The target is the Clp protease adaptor ClpS.

Target sequence: MVRTKVCKISSTNPSENPQIEEEVSVLADKEHEIILYNDDVNTFDHVIACLVKICEHSLMQAEQCAYLVHFTGKCAVKSGSIEFLTPRCAALLEEGLSAEIV

Starting binder: MSRRERELVGLFLYLLSNYVKAIEGILRAHVEDGVPLEETIRRLEEPTETQVSLLNQAIEAMREYARSQ

The two are predicted to dock like this:
Amino acid sequence: MVRTKVCKISSTNPSENPQIEEEVSVLADKEHEIILYNDDVNTFDHVIACLVKICEHSLMQAEQCAYLVHFTGKCAVKSGSIEFLTPRCAALLEEGLSAEIV
Amino acid sequence: MSRRERELVGLFLYLLSNYVKAIEGILRAHVEDGVPLEETIRRLEEPTETQVSLLNQAIEAMREYARSQ
């Protein structure tokens, strides 16, 4: 089943003061991950190429992630802030992969 | 051992083997090619963090399998 192309983000609750919101985010030390899910549509080579291009993995790291996805059903392929991950998750979805931010 | 268990153990061993190769290569560059120790330490840090994450994900998959038994 093809997943939607919209990247889903766990919500944050902005305050009325943007400076306070930014400081709370820093203090929470919140780190998010892009989870890549297995599907029966995309080839190993396509998944590997996407991980190299979009997540900036080495070829070896991308291959290892692809094996993790294949054998376990999913792989956390990149960690970072929502701002850092959102464009990368969207790019993965645009390439036809099944991904989300958690 | 079930087929699923063999697959998960094999996956873990595959990830571990790649980690060993990576750190061996970095250390050999120090010993054989004269890469300075400070640079060698820097080269070890990122691959170690990445590989630990991948190995931990393989362990979690094994834990999930064990719970399903």
């Amino acid at each position: 089943m093809v997943r939607t192309k919209v990247c889903k983000i766990s919500s944050t609750n902005p305050s009325e003061n943007p400076q306070i919101e930014e400081e709370v985010s820093v203090l929470a030390d919140k780190e998010h991950e892009i989870i890549l899910y297995n599907d029966d549509v995309n080839t190993f080579d396509h998944v590997i190429a996407c991980l190299v291009k979009i997540c900036e993995h080495s070829l070896m790291q991308a291959e290892q992630c692809a094996y993790l996805v294949h054998f376990t059903g999913k792989c956390a392929v990149k960690s970072g802030s929502i701002e850092f991950l959102t464009p990368r998750c969207a790019a993965l979805l645009e390439e036809g992969l099944s991904a989300e931010i958690v | 051992m079930s087929r699923r268990e063999r697959e998960l153990v094999g996956l873990f061993l595959y990830l571990l083997s790649n980690y060993v190769k990576a750190i061996e290569g970095i250390l050999r560059a120090h010993v054989e090619d004269g890469v300075p120790l400070e640079e060698t330490i820097r080269r070890l840090e990122e691959p170690t963090e990445t590989q630990v994450s991948l190995l931990n994900q393989a362990i979690e998959a094994m834990r999930e399998y064990a719970r399903s038994q």

All structures and binding outcomes here are computed predictions, not laboratory measurements.

## Variant 1

Problem: On binder helix 1, Leu11 sits against target Tyr67, Leu68 and Phe71, while Ala22 grazes target Met60. What does L11I+A22G do to the starting design, the first parent?

Solution: The variant ranks far worse, and no reliable complex is predicted. Isoleucine may fit the hydrophobic patch poorly, or glycine may loosen the helix.

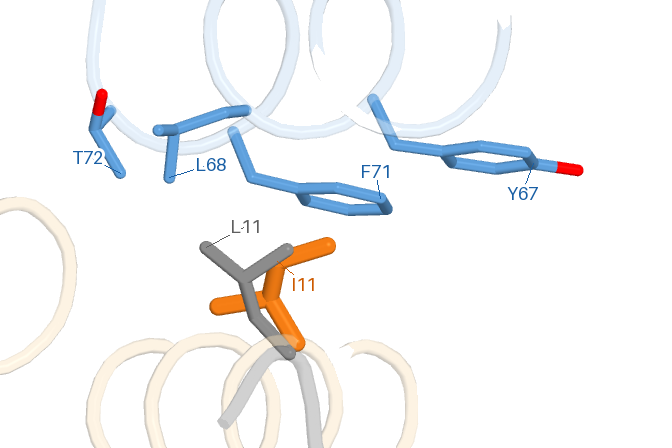
L11I beside target Tyr67, Leu68 and Phe71, with the old side chain gray, the new one orange and target residues blue. In every panel, a dashed line is a polar contact in that particular model; some don't hold up in repeat predictions, and the text doesn't count them.

## Variant 2

Problem: Binder Arg4 hydrogen-bonds to the backbone of target Phe71, and Asn18, further along helix 1, touches target Met60 and Gln64. How does R4L+N18Y fare?

Solution: The predicted effect is strongly negative, leaving the binder's placement uncertain. Leucine's side chain cannot supply that hydrogen bond, and tyrosine may crowd the space asparagine fills.

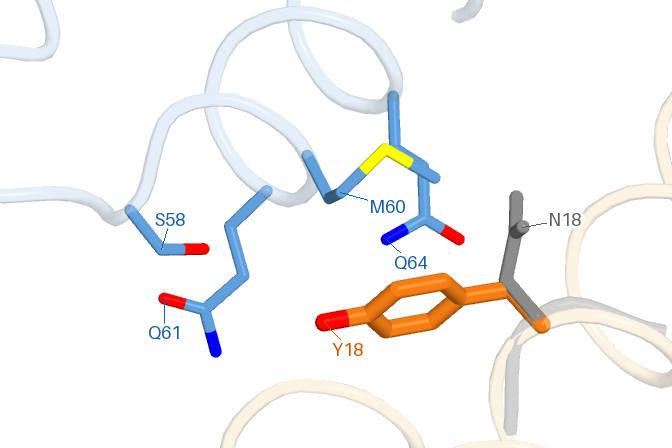
N18Y near target Met60, Gln61 and Gln64.

## Variant 3

Problem: L11R+E46L replaces the leucine facing target Tyr67, Leu68 and Phe71, and a helix 2 glutamate that brushes target Gln61. What follows?

Solution: The modelled interaction gets much weaker, with no dependable binding mode. Burying arginine's charge among hydrophobic side chains is the likelier cost, though neither swap is tested alone.

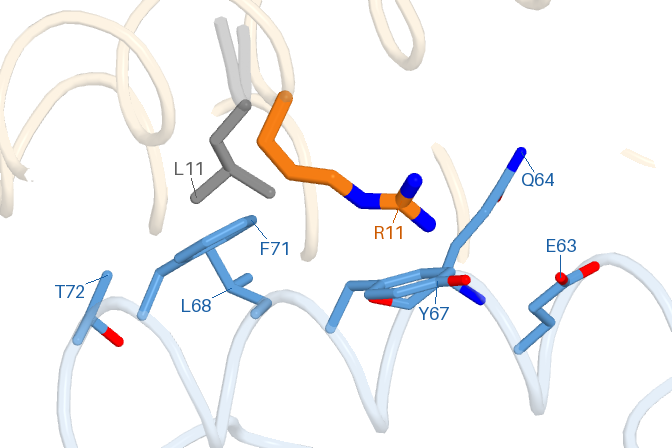
L11R among target Tyr67, Leu68 and Phe71.

## Variant 4

Problem: Binder Leu15 on helix 1 and Leu54 on helix 2 both rest against target Gln64 and Leu68. Where does L15Y+L54A rank?

Solution: It ranks far worse than the parent, and its contacts cannot be trusted. Tyrosine may be too bulky at position 15, even with a smaller side chain across from it.

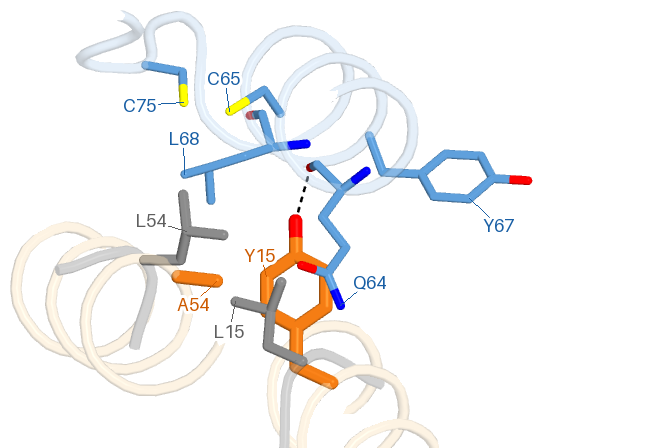
L15Y and L54A around target Gln64 and Leu68.

## Variant 5

Problem: Binder Glu7, on helix 1, lies against target Phe71, and binder Leu54 meets target Gln64 and Leu68. Does E7Y+L54V help or hurt?

Solution: The predicted effect is large and negative, and no clear docked arrangement emerges. Valine's low helix propensity or tyrosine's bulk could be responsible.

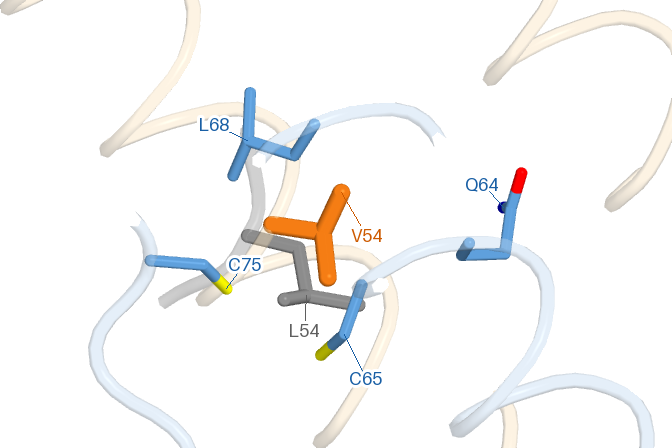
L54V facing target Gln64, Cys65 and Leu68.

## Variant 6

Problem: Binder Leu15 touches target Gln64 and Leu68, while Thr50, on binder helix 2, touches target Gln61. What comes of L15I+T50F?

Solution: This variant ranks far better and becomes the parent. Ile15 keeps the contact with target Leu68, and Phe50 reaches target His57, Gln61, Cys65 and Val77. The aromatic ring probably covers surface that threonine is too small to reach, although isoleucine may share the credit.

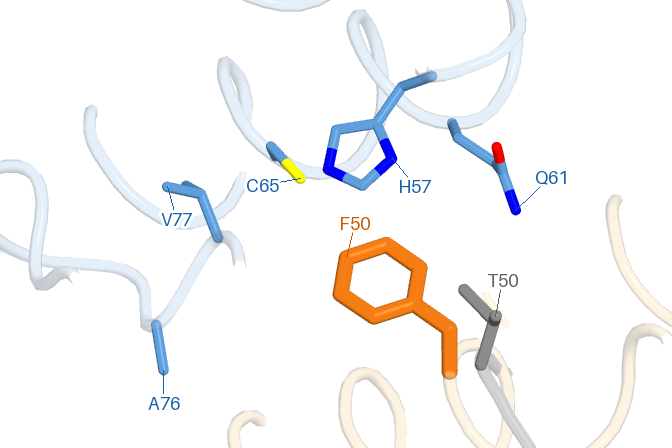
T50F with target His57, Gln61, Cys65 and Val77.

## Variant 7

Problem: Binder Ile15 contacts target Leu68, and binder Phe50 spans target His57, Gln61, Cys65 and Val77. How does I15M+F50Q compare?

Solution: The modelled interaction gets much weaker. Met15 touches target Gln64 and Leu68, while Gln50 hydrogen-bonds to target His57 and touches Gln61 but gives up Cys65 and Val77. The backbone of binder Pro47 gains a hydrogen bond to target Gln61, and binder Leu54 leaves target Leu68. The added polar bonds apparently do not repay the lost nonpolar packing.

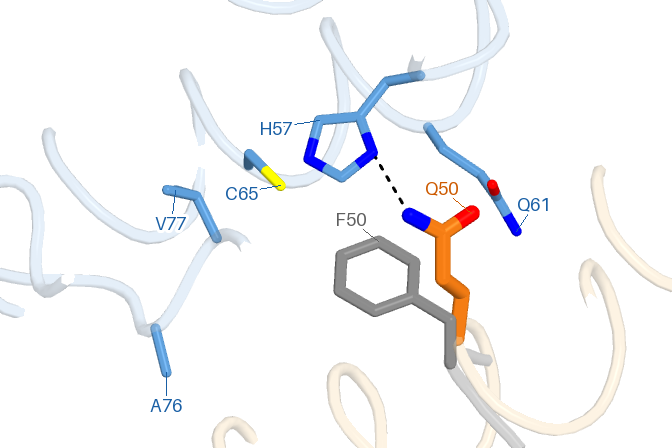
F50Q beside target His57, Gln61, Cys65 and Val77.

## Variant 8

Problem: Arg43 and Ser68, on binder helix 2, have no consistent contact with the target. What is the effect of R43Q+S68A?

Solution: The ranking is essentially unchanged, and the parent stays. Neither new residue engages the target steadily, which probably explains the indifference.

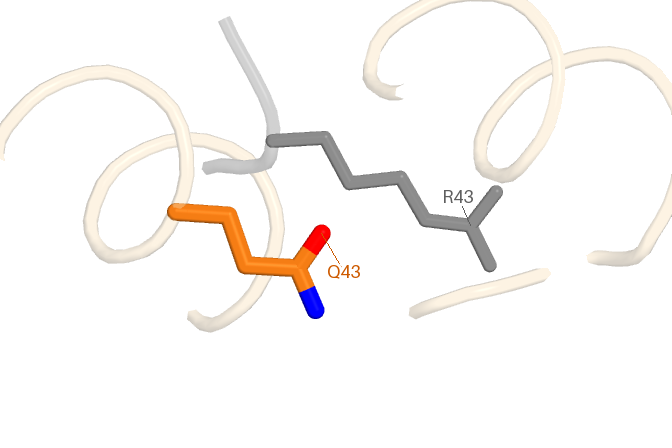
R43Q, with no target residue close enough to draw.

## Variant 9

Problem: On binder helix 2, Leu54 lies against target Gln64 and Leu68, and Ala58 just reaches that same leucine. How does L54Y+A58F rank?

Solution: Far worse, with no convincing complex. Two large rings probably overfill the space between this helix and the target.

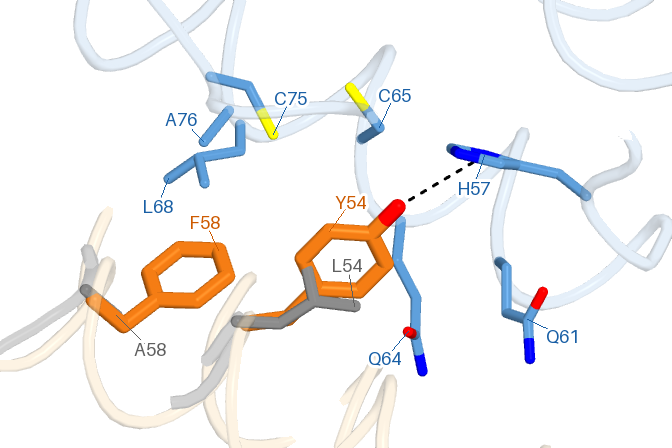
L54Y and A58F near target Gln64, Leu68 and Cys75.

## Variant 10

Problem: Binder Glu7 leans on target Phe71, and binder Ile15 on target Leu68. What happens with E7L+I15H?

Solution: The predicted effect is strongly negative, and the binder has no well-defined position. Histidine's polar ring may be a poor partner for target Leu68, but the other swap could also contribute.

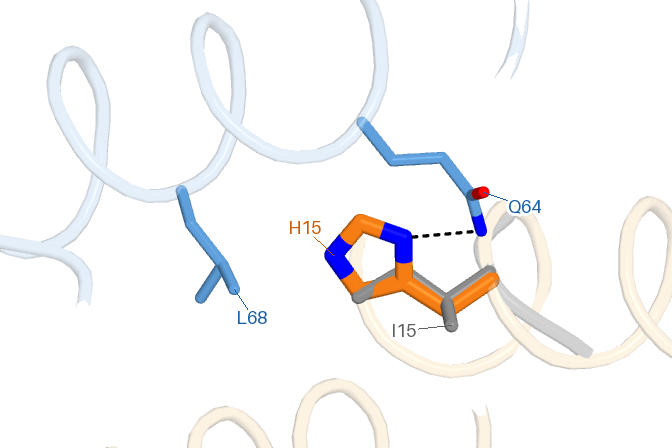
I15H next to target Gln64 and Leu68.

## Variant 11

Problem: Tyr14, on binder helix 1, hydrogen-bonds to target Glu63 and lies against target Gln64 and Tyr67. Gln51, on binder helix 2, hydrogen-bonds to target Gln64. What does Y14W+Q51M do?

Solution: The modelled interaction gets weaker. Trp14 touches the same three residues without the hydrogen bond, and Met51 makes no lasting contact. Binder Ile15 and Leu54 both lose target Leu68, although binder Glu46 gains a hydrogen bond to target Gln61. The missing polar bonds and looser packing plausibly outweigh that gain.

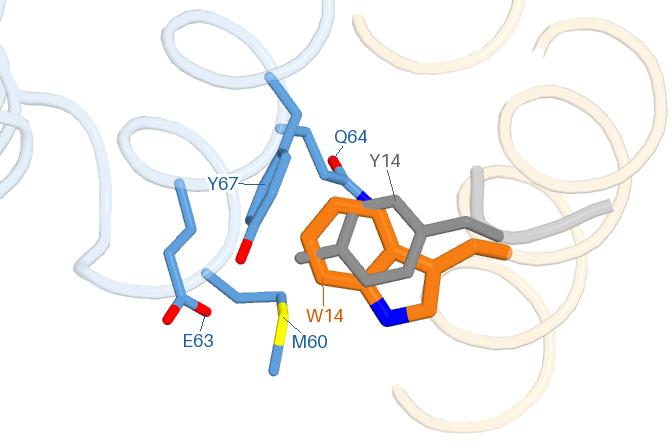
Y14W against target Glu63, Gln64 and Tyr67.

## Variant 12

Problem: E7I+Y14K replaces the glutamate beside target Phe71 and the tyrosine that engages target Glu63, Gln64 and Tyr67. Which way does the ranking move?

Solution: The variant ranks worse. Ile7 still meets target Phe71, but Lys14 keeps only target Tyr67, forming no salt bridge with Glu63. Binder Ile15 picks up target Gln64, while binder Leu11 loses target Phe71. A flexible lysine seems a poor substitute for tyrosine's ring and hydroxyl.

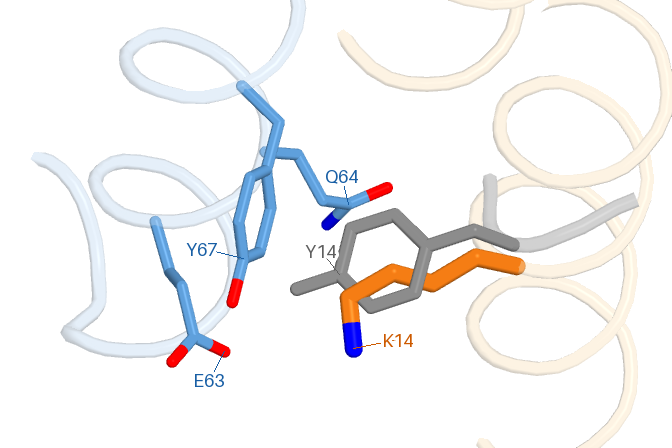
Y14K with target Glu63, Gln64 and Tyr67.

## Variant 13

Problem: With binder Glu7 against target Phe71 and binder Ile15 against target Leu68, how does E7H+I15K fare?

Solution: It ranks far worse and yields no trustworthy interface. A charge beside the target's hydrophobic Leu68 is a plausible cause, though histidine's part cannot be separated.

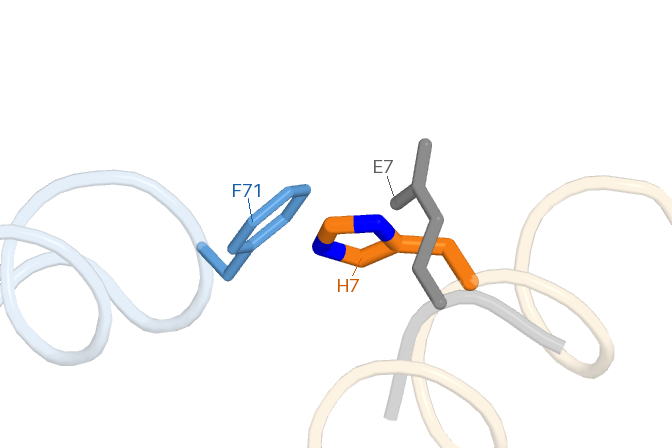
E7H beside target Phe71, with the variant laid onto the parent's pose.

## Variant 14

Problem: Leu8, on binder helix 1, skims target Thr72, and binder Leu54 contacts target Gln64 and Leu68. What results from L8S+L54N?

Solution: The modelled interaction gets much weaker, and its geometry is uncertain. With no reliable contacts to inspect, the cause is unclear; Leu8 may help support the binder's own fold.

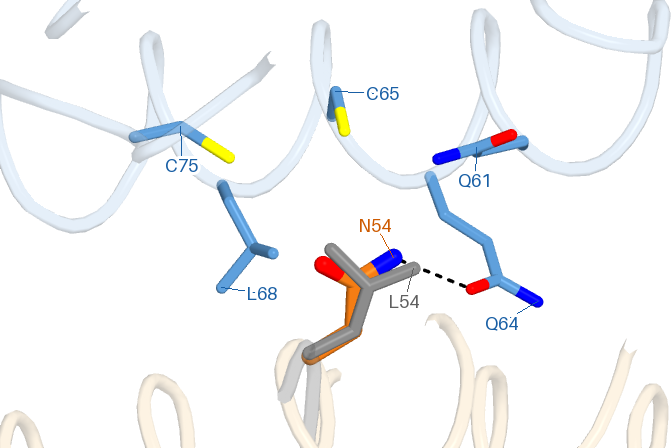
L54N near target Gln64, Cys65 and Leu68.

## Variant 15

Problem: Binder Arg4 hydrogen-bonds to the backbone of target Phe71. Gln57, on binder helix 2, touches target Leu68 and Ala76 and hydrogen-bonds to the latter's backbone. What does R4E+Q57A bring?

Solution: The predicted effect is sharply negative, with no settled binding mode. Neither new side chain can donate a hydrogen bond, so both links to the target backbone are probably lost.

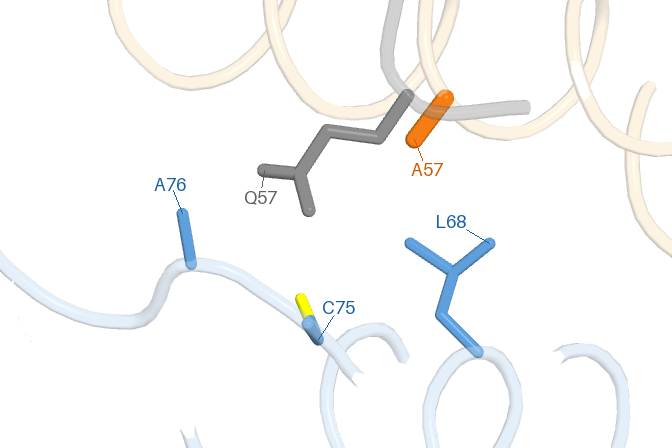
Q57A facing target Leu68, Cys75 and Ala76.

## Variant 16

Problem: Binder Leu54 rests on target Gln64 and Leu68, while binder Gln57 touches target Leu68 and hydrogen-bonds to target Ala76. How does L54S+Q57R compare?

Solution: The modelled interaction gets stronger, making this the parent. Ser54 hydrogen-bonds to target Gln64. Arg57 touches target Leu68 and Lys74 and bonds to the side chain and backbone of target Thr72, though it sits near Lys74's like charge. Binder Ile15 now reaches target Gln64, binder Asn18 trades packing for a hydrogen bond to it, and binder Glu46 bonds to target Gln61. This wider polar network may more than replace leucine's packing.

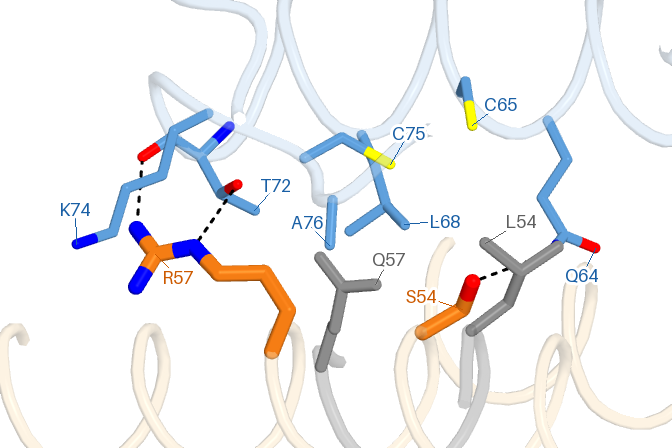
L54S and Q57R with target Gln64, Leu68, Thr72 and Lys74.

## Variant 17

Problem: Binder Ser54 hydrogen-bonds to target Gln64, and binder Arg57 to target Thr72. Where does S54R+R57L rank?

Solution: It ranks far worse, and the binder cannot be placed reliably. Arginine may be too long for position 54, and leucine's side chain offers no hydrogen bonds at 57.

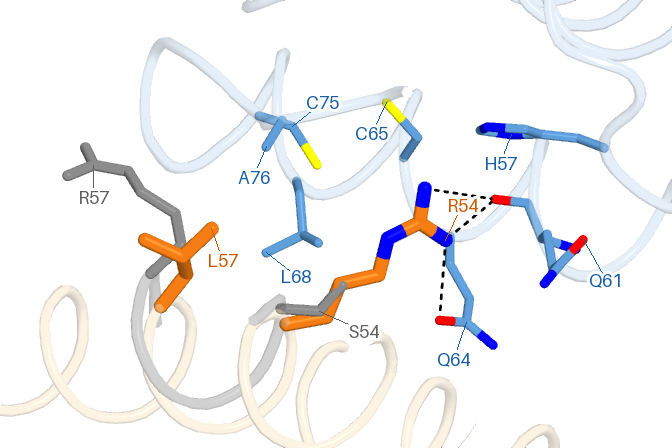
S54R and R57L near target Gln64, Leu68 and Ala76.

## Variant 18

Problem: Binder Arg4 bonds to the backbone of target Phe71, and binder Ile15 touches target Gln64 and Leu68. What is the effect of R4K+I15Q?

Solution: The predicted effect is heavily negative, without a credible complex. Lysine keeps the charge but may miss arginine's hydrogen bond, while glutamine puts a polar group at a hydrophobic contact.

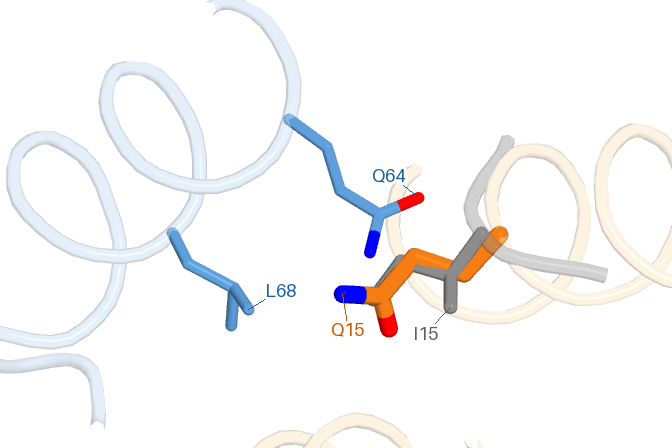
I15Q beside target Gln64 and Leu68, with the variant laid onto the parent's pose.

## Variant 19

Problem: Pro47, on binder helix 2, has no steady target partner. Binder Arg57 bonds to target Thr72 and touches target Leu68 and Lys74. What does P47E+R57Q do?

Solution: The predicted effect is positive, and both swaps are kept. Glu47 takes over from binder Glu46 in hydrogen-bonding to target Gln61, Gln57 again bonds to the backbone of target Ala76, and binder Tyr14 regains its bond to target Glu63. Relief of repulsion near target Lys74 may help, as may the new bond at position 47.

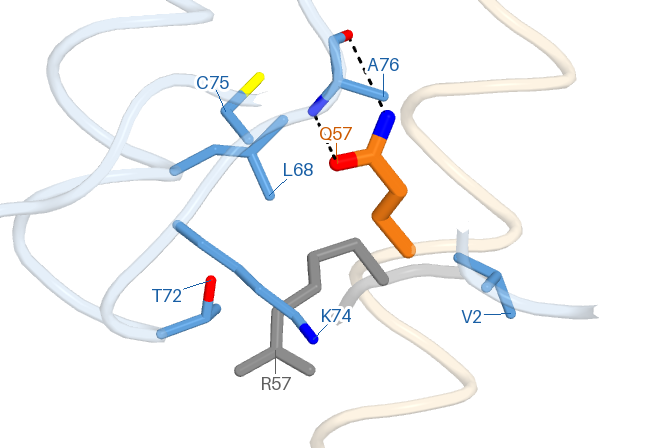
R57Q among target Thr72, Lys74 and Ala76.

## What the predictions favor

The best design carries L15I+P47E+T50F+L54S and ranks far better than the start, with a confidently predicted interface.

Final binder: MSRRERELVGLFLYILSNYVKAIEGILRAHVEDGVPLEETIRRLEEETEFQVSSLNQAIEAMREYARSQ

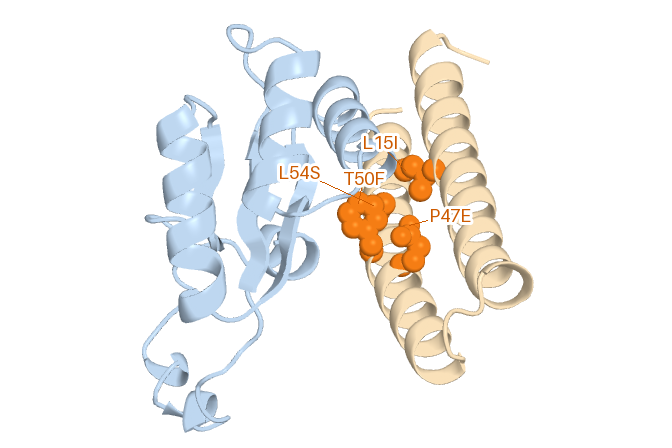
The final complex, with the target pale blue, the binder pale orange and side chains that differ from the start as orange spheres.

On binder helix 1, the predictions favor aliphatic Leu11 and Ile15 against the patch formed by target Tyr67, Leu68 and Phe71. Around them, binder Arg4 bonds to the backbone of target Phe71, binder Tyr14 offers a ring to target Tyr67 and a hydroxyl to target Glu63, and binder Asn18 bonds to target Gln64.

On helix 2, they favor an aromatic Phe50 against target His57, Gln61 and Cys65, surrounded by hydrogen-bonding side chains: Glu47 for target Gln61, Gln51 and a small Ser54 for target Gln64, and Gln57 for the backbone of target Ala76.

Because the swaps come in pairs, single-position rules remain inferences. With that caution, the predictions favor avoiding charge at binder position 11, polar or aromatic residues at 15, loss of the ring at 50, bulky residues at 54, and side chains that cannot donate a hydrogen bond at 4 and 57.